# Minibinder design against an ASCH domain-containing protein

The target is an ASCH domain-containing protein from a Candidatus Woesearchaeota archaeon.

Target sequence: MDYHEMHLYDEPYERIRKGTKKLEVRLNDEKRQKVQIGDKIIFYKQNGGFISTKVINLYKYNSFMELFDNINLNLLGYDSETDKNELVKRMRKYYTEEQEEKYGVLGIEIKLSE

Starting binder: QEKLSEAELVAAIEDLARKSDIDTVYDLVKELVDVQGEIAVRAVRQLVARYRARGEDKQERRLFEALLPMAERRLARLQQQ

The predicted pose of the binder on its target:
């Protein structure tokens, strides 16, 4: 069993905790490339708290827009009619186009495990 | 690896926090503590104080507030070896 530790800001943390968000999206950088189906991920909240999860699927795409076009947005906790251009804009706060082109993106589908 | 002043560490951590995912920031701070010890912890503490004084930027404030005890624990573990 491989074990990974990740952190979340409060809003996405709460959506995973409540079960309304089942997919976390990151760059497919070297650290994320180690994540495999069946692995455990512990997500830490800022200032205490954690959620234990199990990886049940992985989705690899060349860009955030491509991921959003091919994944049910409900897995992210969003309405299916959510503006995908706004979602990409939000990802730009954390990831540049250069990083996206270099690494591609990874959707990590999880289920709560306890 | 070039040693940075406390002010340069503050600037580097703050810049990364604005432009990178949360785990990249955690990894940077861990590396800075490993290399520069107490100076890196002081830099994080300065960011906590600065962002508490602002009254806005709650996400960054909460991030730095979470980073500080992690940095302190990491320094303590390194000093116990």
């Amino acid at each position: 069993m491989d074990y990974h530790e990740m952190h979340l800001y409060d809003e996405p943390y709460e959506r995973i905790r409540k079960g309304t968000k089942k997919l976390e999206v990151r760059l497919n950088d070297e650290k994320r490339q180690k994540v495999q189906i069946g692995d455990k991920i512990i997500f830490y909240k800022q200032n205490g708290g954690f959620i234990s999860t199990k990886v049940i699927n992985l989705y690899k795409y060349n860009s955030f827009m491509e991921l959003f076009d091919n994944i049910n947005l409900n897995l992210l906790g969003y309405d299916s009619e959510t503006d995908k251009n706004e979602l990409v804009k939000r990802m730009r706060k954390y990831y540049t186009e250069e990083q996206e082109e270099k690494y591609g993106v990874l959707g990590i589908e999880i289920k709560l495990s306890e | 690896q070039e040693k940075l002043s406390e002010a340069e560490l503050v600037a580097a951590i703050e810049d990364l926090a604005r432009k990178s995912d949360i785990d990249t920031v955690y990894d940077l701070v861990k590396e800075l503590v490993d290399v520069q010890g107490e100076i890196a912890v002081r830099a994080v503490r300065q960011l906590v104080a600065r962002y508490r004084a602002r009254g806005e930027d709650k996400q960054e404030r909460r991030l730095f507030e979470a980073l500080l005890p992690m940095a302190e624990r990491r320094l303590a573990r390194l000093q116990q070896q």

All structures and binding effects here are computed estimates, untested by experiment.

## Binder helix 2 and its neighbors

The first candidate changes the binder's I to M at position 22, Y to H at 26 and R to S at 62. The predicted verdict is strongly destabilizing for binding. In the starting baseline, I22 nestles against target H7, L8, Y9 and Q46, Y26 rests on target H7, and R62 forms a salt bridge with target D10. The candidate has no reliable placement, so its contacts cannot be read.

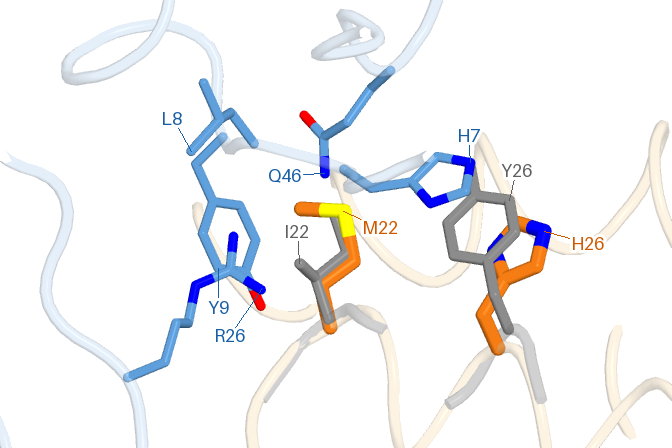
I to M at 22 and Y to H at 26 near target H7, L8, Y9 and Q46, with old side chains gray, new ones orange and target residues blue. In every panel, a dashed line is a polar contact in that particular model; the text goes by what most predictions agree on, which may be fewer bonds.

If you mutate R to F at position 18, K to S at 19 and D to N at 23, predicted binding drops sharply. Binder R18 and K19 only graze the target, but D23 hydrogen-bonds to target H7, including its backbone, and pairs with target R26. No dependable complex emerges, perhaps because asparagine lacks the charge for that salt bridge.

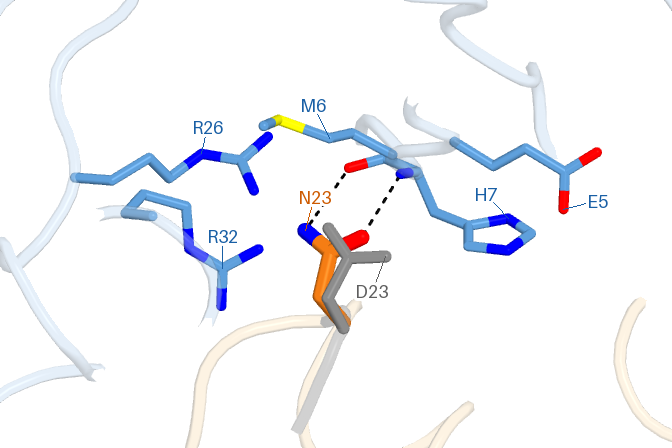
D to N at 23 beside target M6, H7, R26 and R32.

With K to L at position 19, D to L at 23 and A to L at 66, the complex is expected to be much less stable. Its arrangement is uncertain. Leucine cannot make the polar bonds of binder D23, and at 66 it may crowd target Q46, which the alanine contacts.

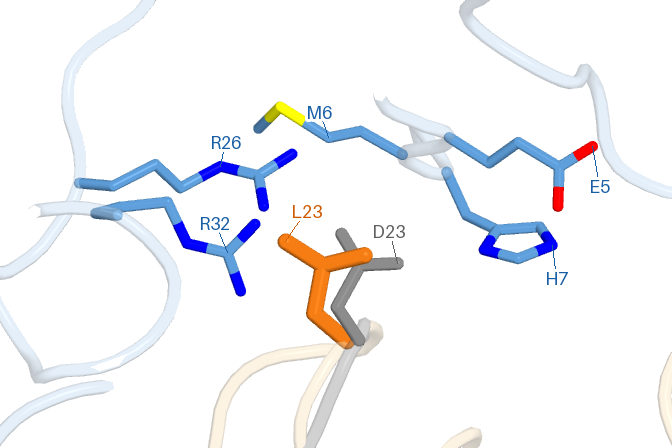
D to L at 23, overlaid on the earlier design's pose, beside target M6, H7 and R26.

Under I to S at position 22, Q to F at 59 and L to F at 63, modeled binding is severely impaired. The binder finds no clear seat. Serine gives up the nonpolar bulk of I22, and phenylalanine cannot reproduce the hydrogen bond from binder Q59 to target Y94; either could matter.

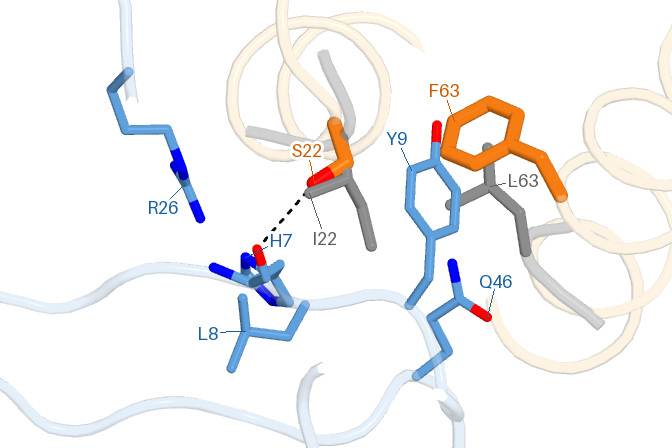
I to S at 22 and L to F at 63 near target H7, L8, Y9 and Q46.

## The binder's loop and flanking helices

Changing R to F at position 18, K to S at 19 and S to R at 20 lowers predicted affinity. Before and after, these binder positions only skim the area around target K93 and Y94. Such light contacts do not explain the decline.

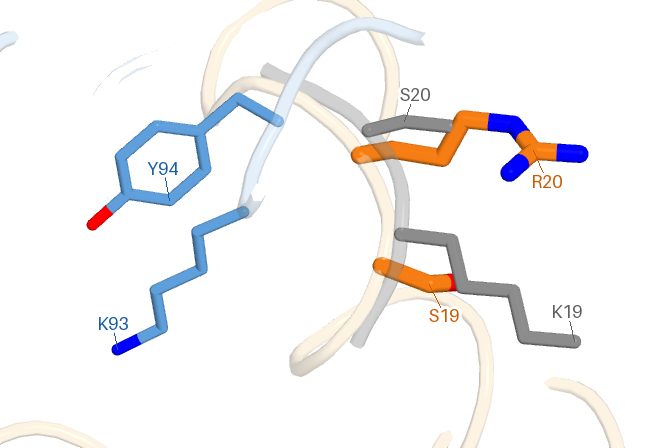
S to R at 20 and K to S at 19 beside target K93 and Y94.

For I to G at position 22, D to E at 23 and Y to I at 26, the prediction is greatly impaired binding. All these binder positions meet target H7 in the baseline, and the candidate cannot be placed reliably. Glycine removes a side chain, while glutamate keeps the charge but may overshoot the aspartate's partners.

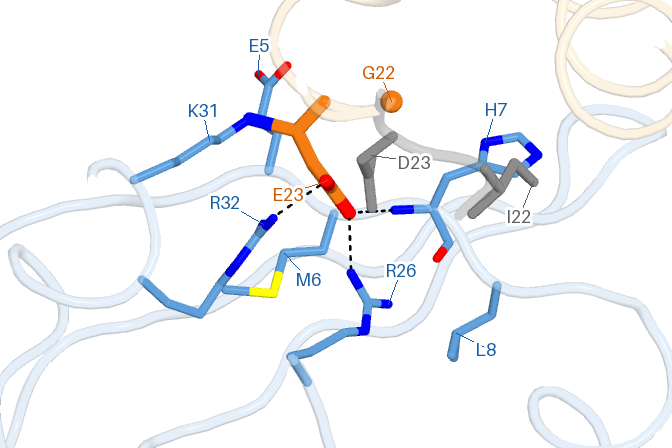
D to E at 23 and I to G at 22 near target M6, H7, L8 and R26.

The next candidate has R to K at position 18, Y to T at 26 and A to G at 66. It is computed to be strongly destabilizing for binding, with no trustworthy arrangement. The smaller residues may lose the contacts of binder Y26 with target H7 and of binder A66 with target Q46.

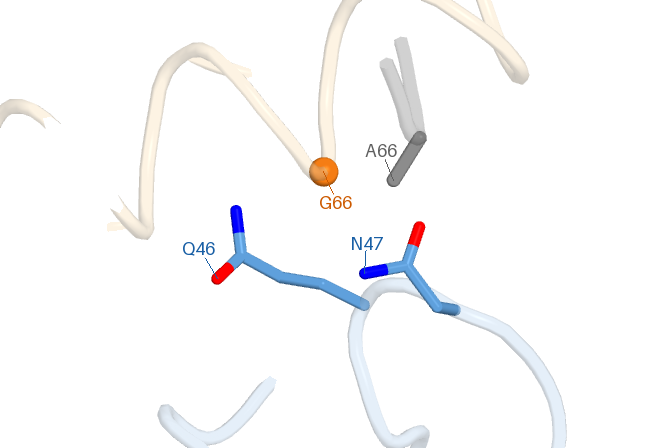
A to G at 66 beside target Q46 and N47.

If you make D to F at position 21, D to E at 23 and R to N at 62, expected binding falls steeply. The complex is poorly defined. Phenylalanine cannot supply the hydrogen bond from binder D21 to target Y95, and asparagine cannot form a salt bridge with target D10.

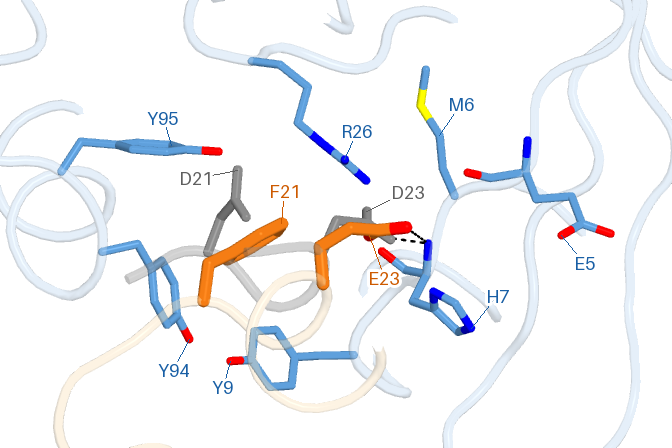
D to E at 23 and D to F at 21 near target H7, R26 and Y95.

## The surface around target H7 and D10

Assuming R to E at position 62, A to G at 66 and R to A at 77, the complex is predicted to be more stable. Binder E62 trades the salt bridge for a hydrogen bond to the backbone of target D10 and lies against target D10 and Q46. That fit may outweigh the repulsion between the acids, though no mutation is tested alone. Binder G66 just brushes target Q46 and N47, and position 77 stays off the interface. All three mutations enter the baseline.

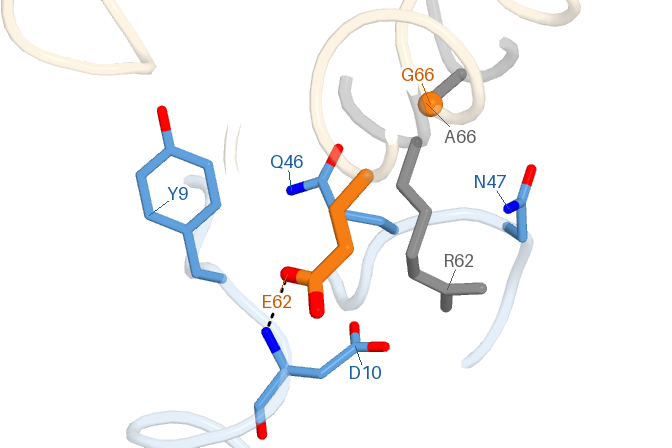
R to E at 62 and A to G at 66 beside target Y9, D10, Q46 and N47.

Modeled binding under R to Q at position 18, S to R at 20 and Y to H at 26 is impaired. Binder H26 still meets target H7 but lacks the hydrogen bond that Y26 makes to target Q46 in this baseline, plausibly because histidine is shorter. Binder Q18 and R20 make little or no contact.

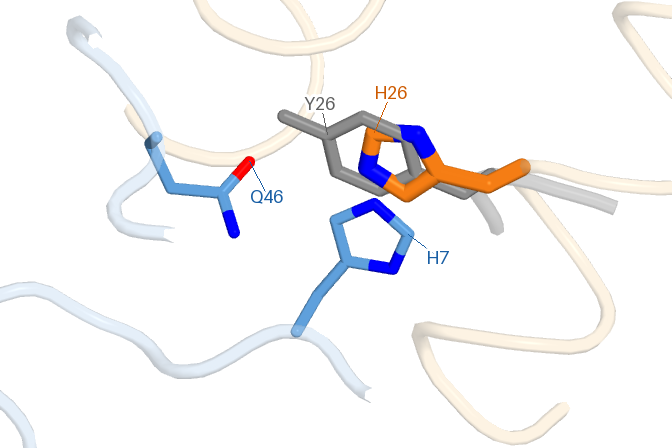
Y to H at 26 beside target H7 and Q46.

Mutating K to Q at position 19, I to A at 22 and Y to L at 26 greatly lowers computed affinity. No convincing complex forms. Alanine probably covers too little of target H7, L8 and Y9, and leucine has neither the ring nor the hydroxyl of binder Y26.

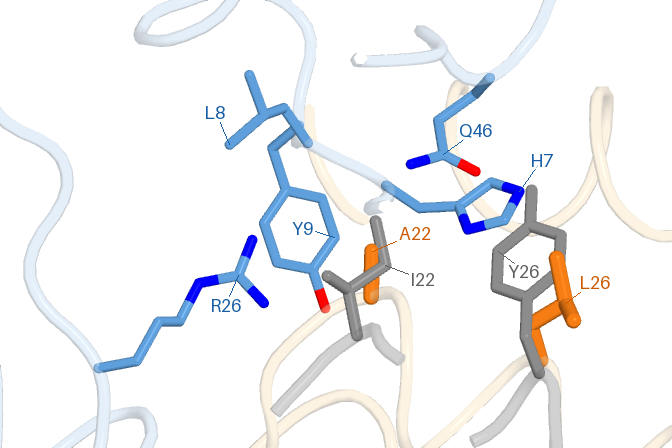
I to A at 22 and Y to L at 26 near target H7, L8, Y9 and Q46.

The model output for D to E at position 23, E to A at 60 and E to W at 62 is much weaker binding. The binder's position becomes uncertain. Baseline D23 pairs with target R26 and R32, and E60 with target K93. Lengthening the former, removing the latter's charge or forcing tryptophan beside target D10 could each be costly.

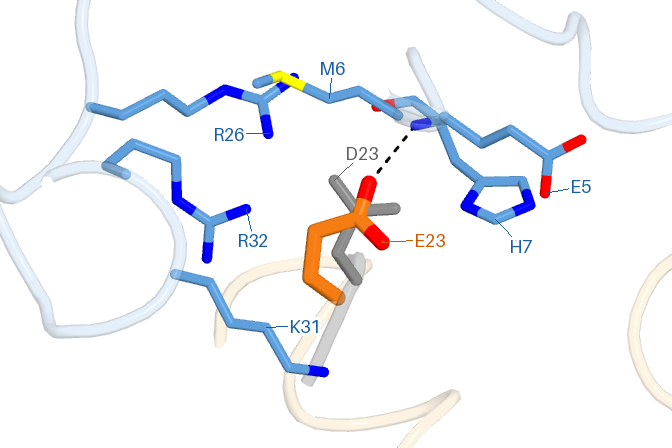
D to E at 23 beside target H7, R26, K31 and R32.

## The patch at target Y9, K93 and Y94

This candidate carries K to S at position 19, Q to R at 59 and E to D at 62. The predicted effect on binding is destabilizing. Binder R59 hydrogen-bonds to target Y9 instead of Y94, but brings positive charge close to target K93. Binder D62 stays near the like charge of target D10 and loses the backbone hydrogen bond, suggesting that glutamate's reach matters.

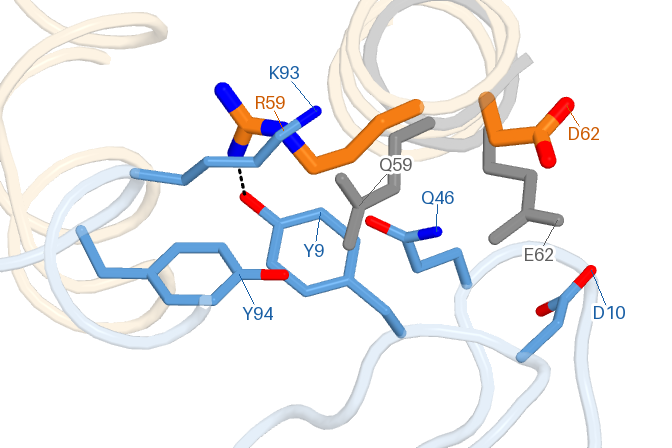
Q to R at 59 and E to D at 62 near target Y9, D10, K93 and Y94.

If you introduce A to L at position 12, Q to L at 59 and Q to R at 79, predicted binding goes up. Binder L59 gives up the hydrogen bond to target Y94 but lies against target Y9, K93 and Y94, whose rings and aliphatic stem suit a nonpolar partner. This is a likely contributor, since positions 12 and 79 lie off the interface, but it is not isolated. The backbone of binder K19 also gains a hydrogen bond to target Q99. The baseline takes on all three mutations.

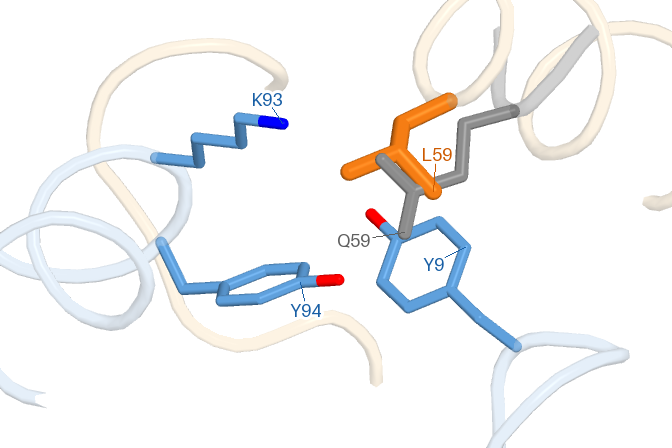
Q to L at 59 beside target Y9, K93 and Y94.

## The rim at target Q46 and N47

With L to M at position 9, V to A at 44 and P to F at 69, the complex is expected to be less stable. Binder P69 grazes target N47, whereas F69 leans on target N47 and G48. The other positions lie away from the target, and the contacts leave the loss unexplained.

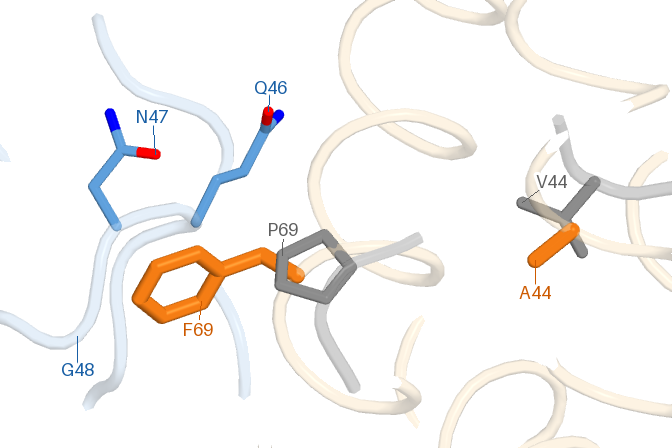
P to F at 69 and V to A at 44, with target Q46, N47 and G48.

Under R to L at position 61, E to R at 65 and P to F at 69, computed binding is impaired. Binder F69 again meets target N47 and G48, while L61 and R65 make no lasting contact. Binder D21 loses its bonds to target R26 and Y95, which may outweigh new polar contacts with target K31.

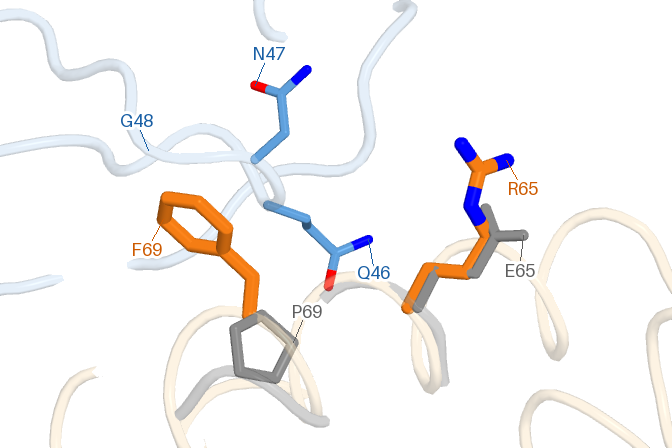
P to F at 69 and E to R at 65 near target Q46, N47 and G48.

Changing K to N at position 19, R to E at 50 and P to F at 69 lowers predicted affinity. Hydrogen bonds from binder position 19 to target Q99 and from binder D21 to target Y95 disappear, and E50 lies off the interface. The recurring F69 may be a poor match for this polar rim, although it never appears alone.

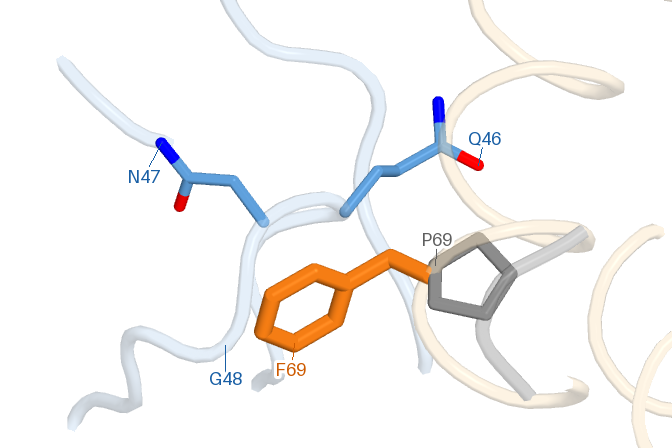
P to F at 69 beside target Q46, N47 and G48.

For S to G at position 20, L to Q at 59 and P to R at 69, the model indicates severely impaired binding. Binder Q59 regains its hydrogen bond to target Y94 but loses the close fit against target K93 and Y94, and the bond from binder K19 to target Q99 disappears. Binder R69 hydrogen-bonds to the backbone of target Q46, apparently without compensating. Glycine may also loosen the binder's loop.

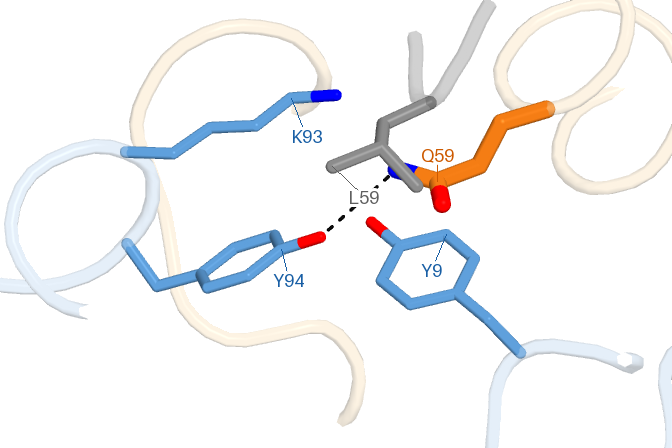
L to Q at 59 beside target Y9, K93 and Y94.

## What the target wants from a binder

The best design carries A to L at position 12, Q to L at 59, R to E at 62, A to G at 66, R to A at 77 and Q to R at 79. It is predicted to bind far better than the start, with a confidently modeled interface.

Final binder: QEKLSEAELVALIEDLARKSDIDTVYDLVKELVDVQGEIAVRAVRQLVARYRARGEDKLERELFEGLLPMAERRLAALRQQ

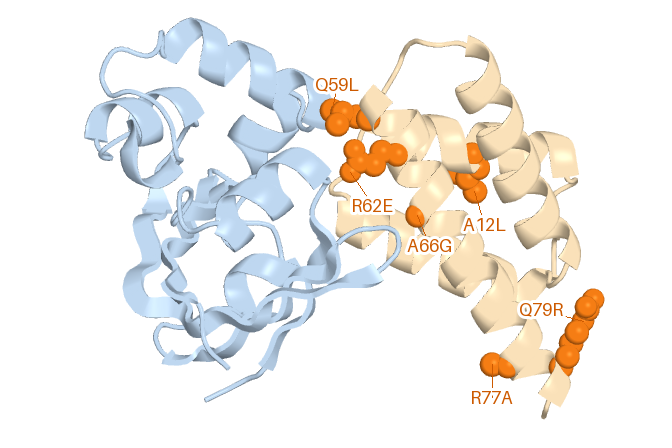
The final complex, with the target pale blue, the binder pale orange and side chains that differ from the start as orange spheres.

The predictions favor aspartates at binder positions 21 and 23, facing target R26 and R32 and hydrogen-bonding to target Y95 and H7, respectively. They favor isoleucine at 22 against target H7, Y9 and Q46, and tyrosine at 26, with its ring on target H7 and a hydrogen bond to target Q46. On helix 4, they favor nonpolar leucine at 59 against target Y9, K93 and Y94, and a glutamate at 62 that reaches the backbone of target D10.

Because mutations come in groups, the cautions are inferences. The predictions argue against replacing binder D23, even with glutamate, and against changing I22 or Y26. They also disfavor positive charge near target K93, a shorter acid at binder position 62, and large residues at 69, whose extra contacts bring no predicted gain.